# A nanobody against translation initiation factor IF-1

The surface we are looking at belongs to translation initiation factor IF-1 from Silvanigrellales. Our nanobody covers a patch of strands and loops, where hydrophobic side chains lie beside polar and charged ones.

Here is the target: MAEYENKPKKVKFDEDDKAKKVELEEDDKPKKVELEGIVAEKLPNNLFIVELDNSLKVLAHVSGRMKMNCINILPSDRVKVELNPNDKTKDGRFRAKIVFRSK

And here is the starting nanobody: QVKLQQSGGGLVQPGGSLRLSCAASESLSSFNSMGWYRQAPGNQRELVATIFSGGIILYADSVKGRFTISRDNAKNTVYLQMNNLEPGDTAVYYCNLALRRSGGRVEAYWGQGTQVTVSS

Structure prediction before any mutation:
Amino acid sequence: MAEYENKPKKVKFDEDDKAKKVELEEDDKPKKVELEGIVAEKLPNNLFIVELDNSLKVLAHVSGRMKMNCINILPSDRVKVELNPNDKTKDGRFRAKIVFRSK
Amino acid sequence: QVKLQQSGGGLVQPGGSLRLSCAASESLSSFNSMGWYRQAPGNQRELVATIFSGGIILYADSVKGRFTISRDNAKNTVYLQMNNLEPGDTAVYYCNLALRRSGGRVEAYWGQGTQVTVSS
Repeated sequence: MAEYENKPKKVKFDEDDKAKKVELEEDDKPKKVELEGIVAEKLPNNLFIVELDNSLKVLAHVSGRMKMNCINILPSDRVKVELNPNDKTKDGRFRAKIVFRSK
Repeated sequence: QVKLQQSGGGLVQPGGSLRLSCAASESLSSFNSMGWYRQAPGNQRELVATIFSGGIILYADSVKGRFTISRDNAKNTVYLQMNNLEPGDTAVYYCNLALRRSGGRVEAYWGQGTQVTVSS
């Protein structure tokens, strides 16, 4: 539940141009962010624990493109992941997708 | 070399508010992430809130809707506004800063910790 909602529009703006511009910028933001970290552990079913550079641990799976290219992910590999702030496991761990391995 | 100076903790009653500050001794222009963790006695340190470069913010489920992380780049400072505090928020709060250095290496820095106690 990492959602922040910005719907006080009735109170916020009687000035349509300002409200419209702010909403357009929010609509254009990507919902995913690329983060970097180190693979801490390989789990069953091609899942991984990745420790991000800020010490946050996430549950990651390998992208379809990397699977197609036969890229093997090992502990200690440095990776980029895509994270959706609203995507968590039932025990509260953030989920992510590994999209790149740099070494 | 980067130093993080924290301030703003203390004792507060349930339902009260506190604002934590963390000032960096150097520019935050190259930050990878900045945020707050906390540790209560007998527990592991846990994420509270973090801002990544690019603007994405994460919150722990236990604080969402009550805590707000923000920053002021002109002052090289990150803030944690804590509203509607509960006894379960009692912990030492640590500021964390991850900087990207030349060569792509990320270095992490921690503040000294500040105690927050929520008790009637």

Numbering runs sequentially along each chain, without an antibody numbering scheme. All structures and binding effects here are model predictions, and experiments might tell a different story.

At the start, the binder's CDR2 lays F52, I56 and L58 against the target, while framework residue L47 touches target L56 and F94. Binder Y37 hydrogen-bonds to the backbone of target N54, and binder D61 forms a salt bridge with target K88. Each step mutates the best design so far, which we call the parent.

## CDR2 and the charged edge of CDR3

We begin with F52→L and L58→F, both in CDR2, and the pair is predicted to weaken binding. In the parent, F52 rests on target L35 and N54, and L58 on target L83, P85 and F94. The variant has no reliable placement. Both positions stay hydrophobic, so shape may matter, though we cannot say which mutation is responsible.

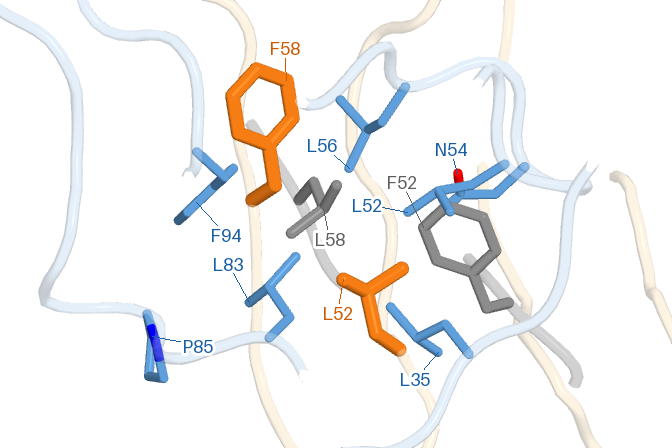
L58→F and F52→L near target L35, N54, L83, P85 and F94, with old side chains gray, new ones orange and target residues blue. These views use one predicted model apiece and draw its polar contacts as dashes; the text goes by what most predictions agree on, which may be fewer bonds.

Step two combines I56→T in CDR2 with R100→I in CDR3, and it ranks lower. The parent's I56 touches target V33, while its R100 sits near the like charge of target R78. Threonine makes a hydrophobic contact more polar, and isoleucine removes a possible repulsion. With no dependable pose, we cannot separate these effects.

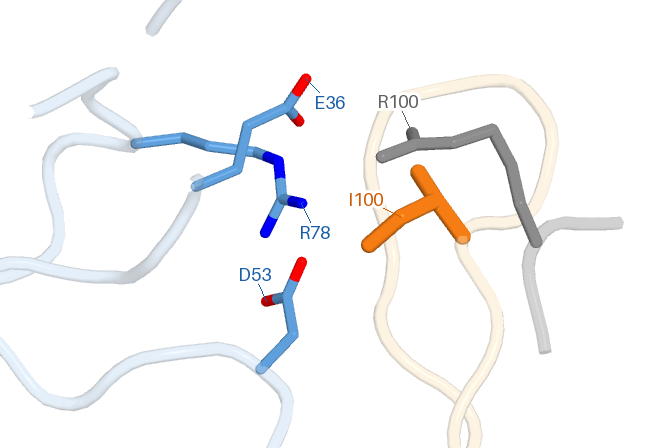
R100→I laid onto the parent's pose, with target E36, D53 and R78.

Now take R100→Y alone: computed binding goes down, and the pose is again uncertain. So neither uncharged replacement has helped. Target E36 and D53 are also nearby, and perhaps the arginine suits this acidic neighborhood despite target R78.

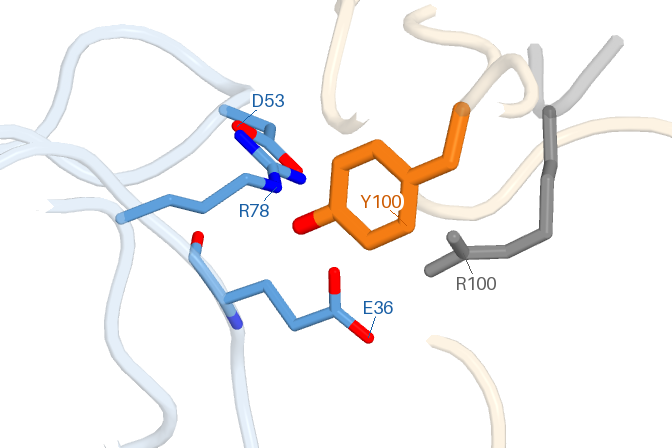
R100→Y laid onto the parent's pose, beside target E36, D53 and R78.

L58→Y, also alone, ranks below the parent. Leucine's fit against target L83, P85 and F94 gives way to an unsettled complex. A plausible reading is that a rigid ring with a polar tip fits this hydrophobic spot poorly.

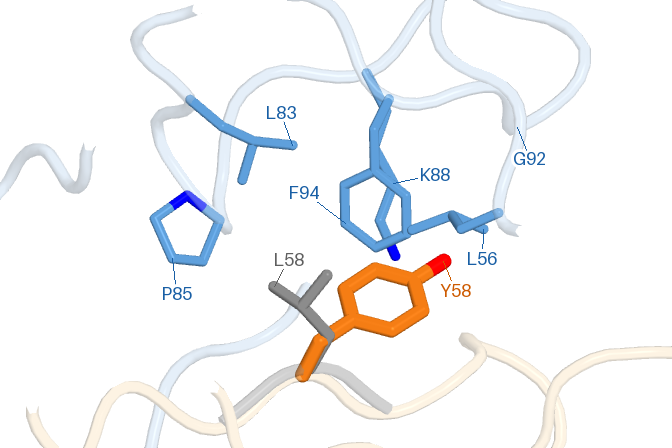
L58→Y superposed on the parent's pose, among target L83, P85, K88 and F94.

With F52→G, computed binding probably goes down. Glycine leaves no side chain to cover target L35 and N54, and it loosens the backbone. Either could matter, but the model cannot place this variant with confidence. The starting design is still our parent.

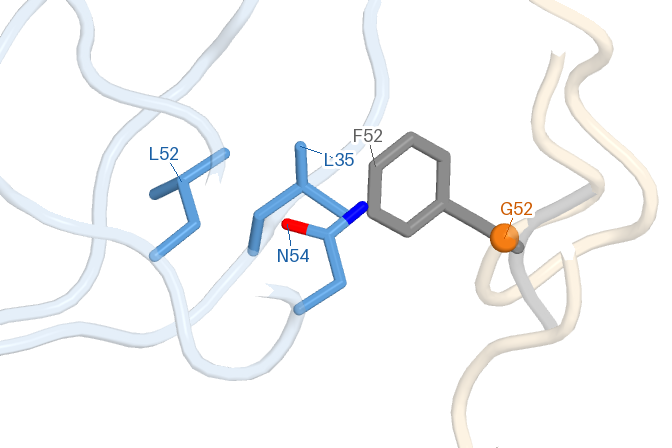
F52→G laid onto the parent's pose, facing target L35, L52 and N54.

## CDR3 and the target's D53–S55 stretch

In step six, S102→G in CDR3 leaves the ranking about level. Neither serine nor glycine holds a lasting contact with the target, which may explain the indifference, although the pose does move. We keep the serine.

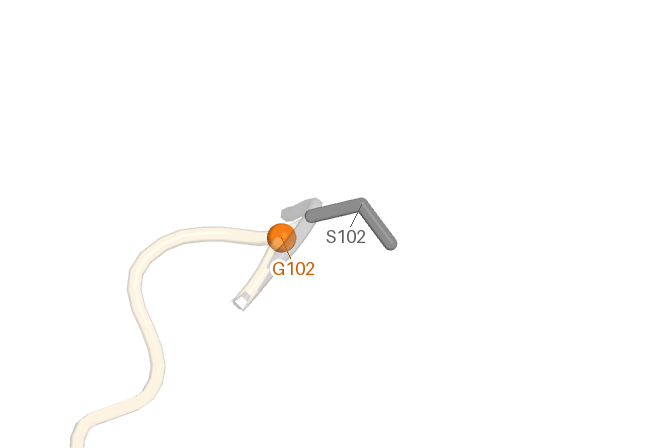
S102→G, with no target residue close enough to draw.

Further along CDR3, A108→L is predicted to strengthen binding. Alanine has no stable contact, whereas leucine reaches target N54. The pose shifts, and hydrogen bonds appear from binder N96 to the backbone of target N54, and from the backbone of binder Y59 to target K88. Even a polar residue offers surface to pack against, and the longer side chain may help seat the whole nanobody. This becomes the parent.

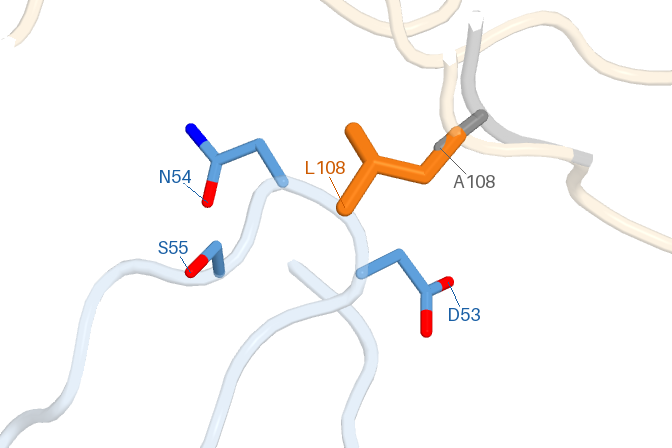
A108→L beside target D53, N54 and S55.

Next comes A98→L, also in CDR3, and computed binding goes up sharply. Alanine already touches target N54; leucine covers both N54 and D53. Binder F52 also picks up target V33. The likely explanation is that leucine fills room that a methyl group leaves empty. We carry L98 forward alongside L108.

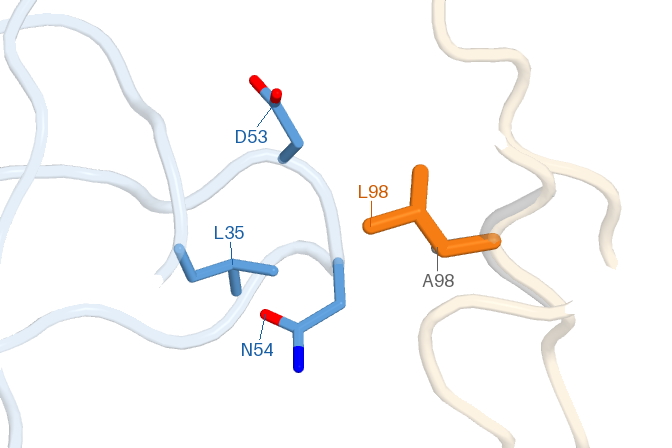
A98→L with the old binder laid onto the new pose, near target L35, D53 and N54.

E107→P in CDR3 makes little difference to predicted binding. Neither residue steadily engages the target. As the pose shifts, binder S33 in CDR1 gains a hydrogen bond to target N54, while binder V106 loses hold of target D53. Perhaps these offset each other. The parent stays.

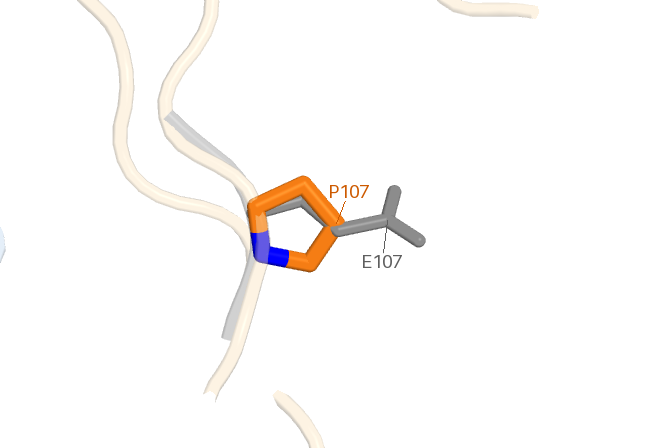
E107→P, with no target residue within drawing range.

In step ten, T50→N in CDR2 ranks about even with the parent. Threonine only grazes target N54, and so does asparagine. Binder S33 gains its hydrogen bond to N54, and binder Y37 gains one to the backbone of target L56. Extra hydrogen bonds evidently need not raise the ranking, and T50 stays.

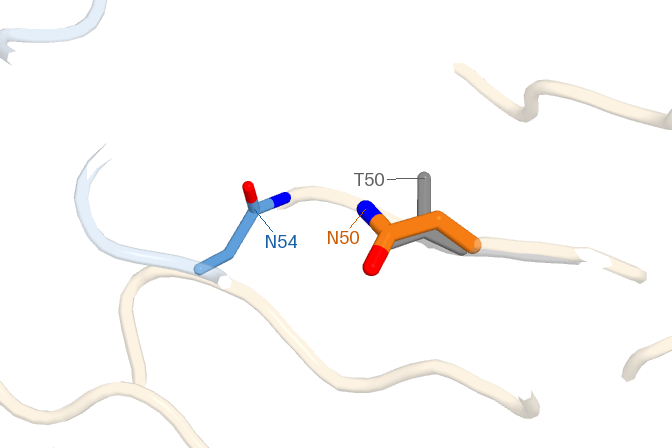
T50→N next to target N54.

## The hydrophobic patch and the backbone of target N54

Pair L58→M in CDR2 with N96→Y in CDR3, and the design ranks far lower. Methionine keeps leucine's contacts with target L83, P85 and F94. Tyrosine packs against target N54 and hydrogen-bonds to it, but asparagine's bond to the backbone is gone, as is binder L108's contact with N54. Suspicion falls on the bulky tyrosine, though this pair cannot prove it.

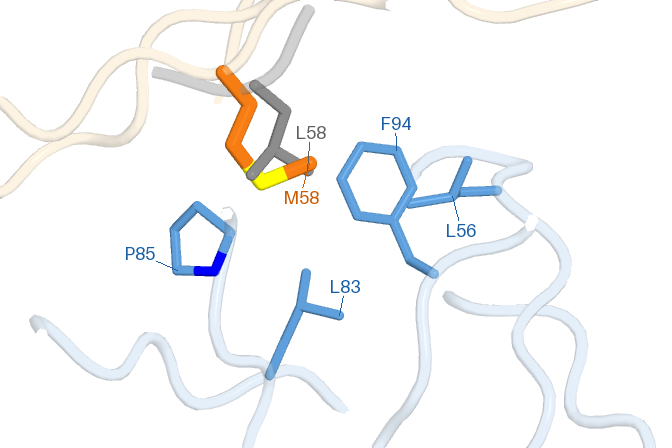
L58→M among target L56, L83, P85 and F94.

N96→L by itself is predicted to weaken binding greatly, and no convincing pose emerges. Leucine is close to asparagine in size but cannot hydrogen-bond through its side chain. Together with the tyrosine result, this suggests that position 96 needs a compact polar group meeting the backbone of target N54.

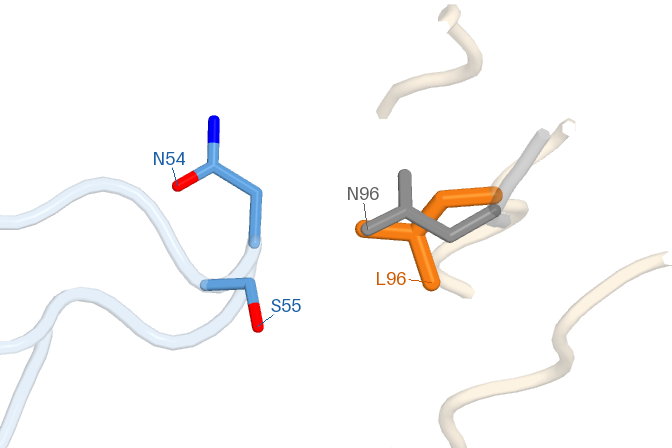
N96→L beside target N54 and S55.

Step thirteen shortens two CDR2 side chains, I56→V and L58→V, and computed binding goes down. In this parent, I56 spans target K31, K32, V33 and P85; valine keeps V33 and P85 and exchanges the lysines for target N6. V58 holds target P85 and F94 but lets go of L83. Binder F52 now reaches L83, and binder S33 bonds to target N54, yet these gains apparently cannot offset the thinner packing. We keep I56 and L58.

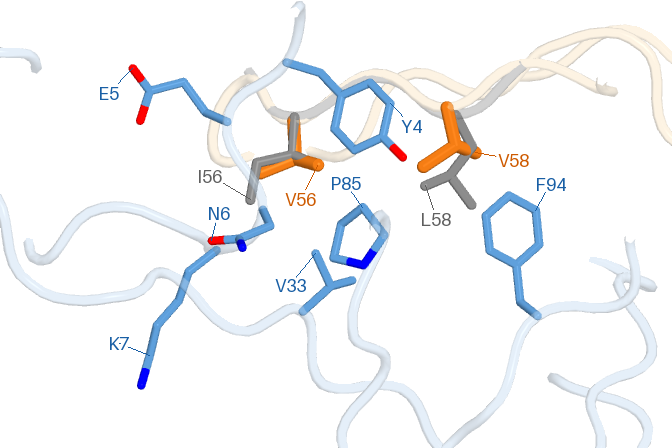
I56→V and L58→V with the old binder laid onto the new pose, near target N6, V33, P85 and F94.

## CDR3 positions 106–108 and the CDR2 face

V106→D and E107→P together, both in CDR3, rank higher. Valine's contact with target D53 disappears, and neither new residue has a persistent target partner. Binder S33 now packs against target N54 and hydrogen-bonds to it, binder Y37 bonds to the backbone of target L56, and binder F52 leaves target L35.

Recall that E107→P alone changes little, so the aspartate seems to matter, by itself or with the proline. Similar hydrogen bonds bring no benefit in step ten, so contacts do not fully explain this result; the pair may shape the loop. Both mutations enter the parent.

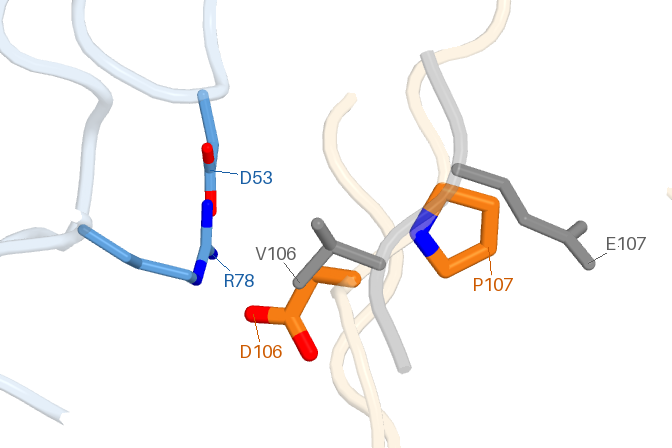
V106→D and E107→P, with target D53 and R78.

Now G54→W in the binder's CDR2 comes with L108→Y, and predicted binding weakens severely. Binder G54 has no regular target contact, while L108 leans on target N54. The variant cannot be placed reliably. Tryptophan might strain a turn suited to glycine, or tyrosine might crowd the leucine's site.

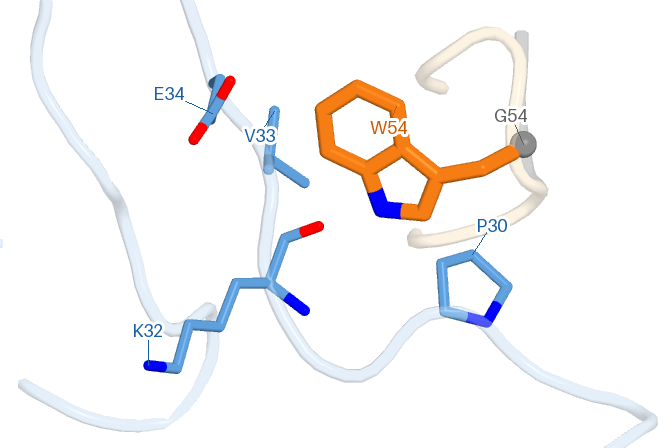
G54→W laid onto the parent's pose, near target P30, K32, V33 and E34.

Step sixteen, L58→F with L108→F, ranks far below the parent. The leucines sit on different surfaces, L58 on target L83, P85 and F94, and L108 on target N54. With flat rings in their place, the pose is doubtful. This fits the earlier aromatic substitutions at both positions, without telling us how much each contributes.

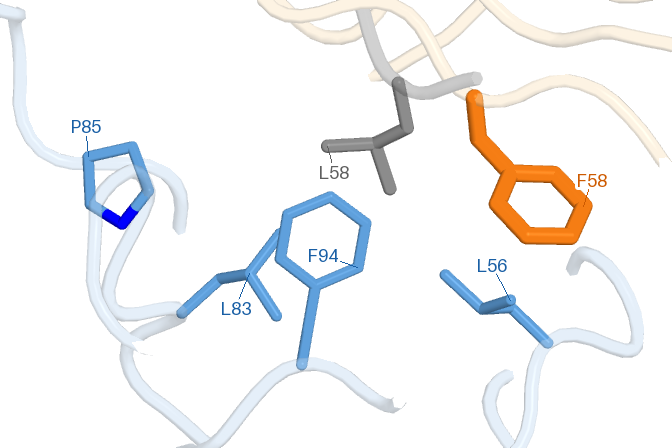
L58→F against target L56, L83, P85 and F94.

For L108→T alone, computed binding goes down. Threonine trades leucine's packing on target N54 for a hydrogen bond to the backbone of target D53. Binder F52 regains target L35, but binder S33 loses its contacts with N54, and N96 loses its backbone bond there. Leucine thus seems to support its neighbors' grip on that asparagine.

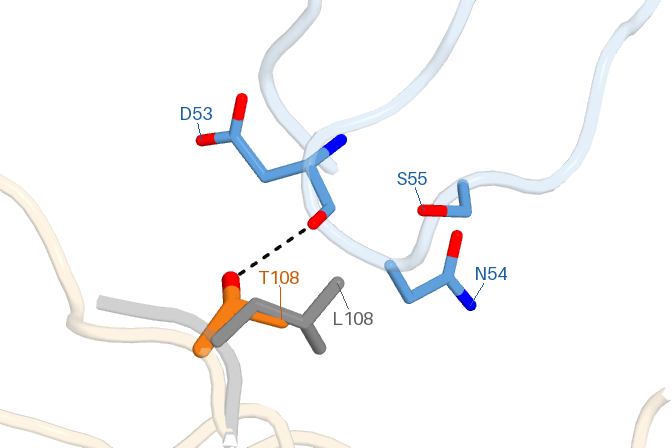
L108→T beside target D53, N54 and S55.

F52→R with L58→A is predicted to weaken binding by a wide margin, leaving no trustworthy pose. A charge replaces the ring that lies on target V33, and a methyl group replaces the leucine on target L83, P85 and F94. Either could undermine this hydrophobic face. The parent is unchanged.

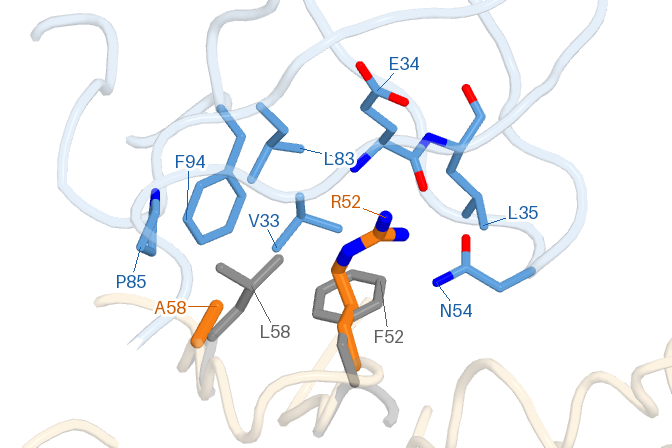
F52→R and L58→A laid onto the parent's pose, near target V33, L83, P85 and F94.

## The whole interface

The best design is the one from step fourteen, carrying A98→L, V106→D, E107→P and A108→L. It ranks far higher than the start, and its interface is predicted with confidence.

Its sequence is: QVKLQQSGGGLVQPGGSLRLSCAASESLSSFNSMGWYRQAPGNQRELVATIFSGGIILYADSVKGRFTISRDNAKNTVYLQMNNLEPGDTAVYYCNLLLRRSGGRDPLYWGQGTQVTVSS

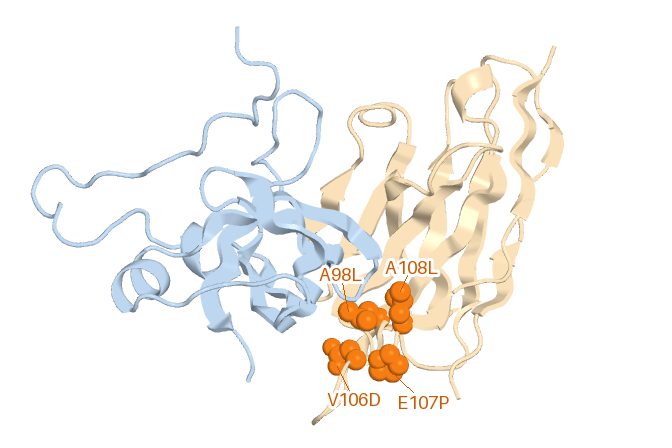
The final complex, target pale blue and binder pale orange, with side chains that differ from the start shown as orange spheres.

So what does this target want? First, the predictions favor a close fit around target N54. Binder L98 and L108 pack against it, S33 hydrogen-bonds to it, and Y37 and N96 bond to its backbone. That calls for leucine rather than alanine at 98 and 108, and a compact polar side chain at 96. Framework R45 and W110 engage neighboring target S55.

Second, they favor keeping the hydrophobic face: binder F52 and I56 on target V33, L58 on target L83, P85 and F94, and L47 on target L56 and F94. At the edges, binder D61 pairs with target K88, and binder R105 with target D53, despite lying near target R78. D106 with P107 is favored too, apparently through an indirect effect.

What they disfavor is tyrosine at binder position 58 or 100, leucine at 96, threonine at 108, and probably glycine at 52. Rings at 96 or 108 and shorter side chains at 56 or 58 also look unpromising, although that evidence comes only from paired mutations.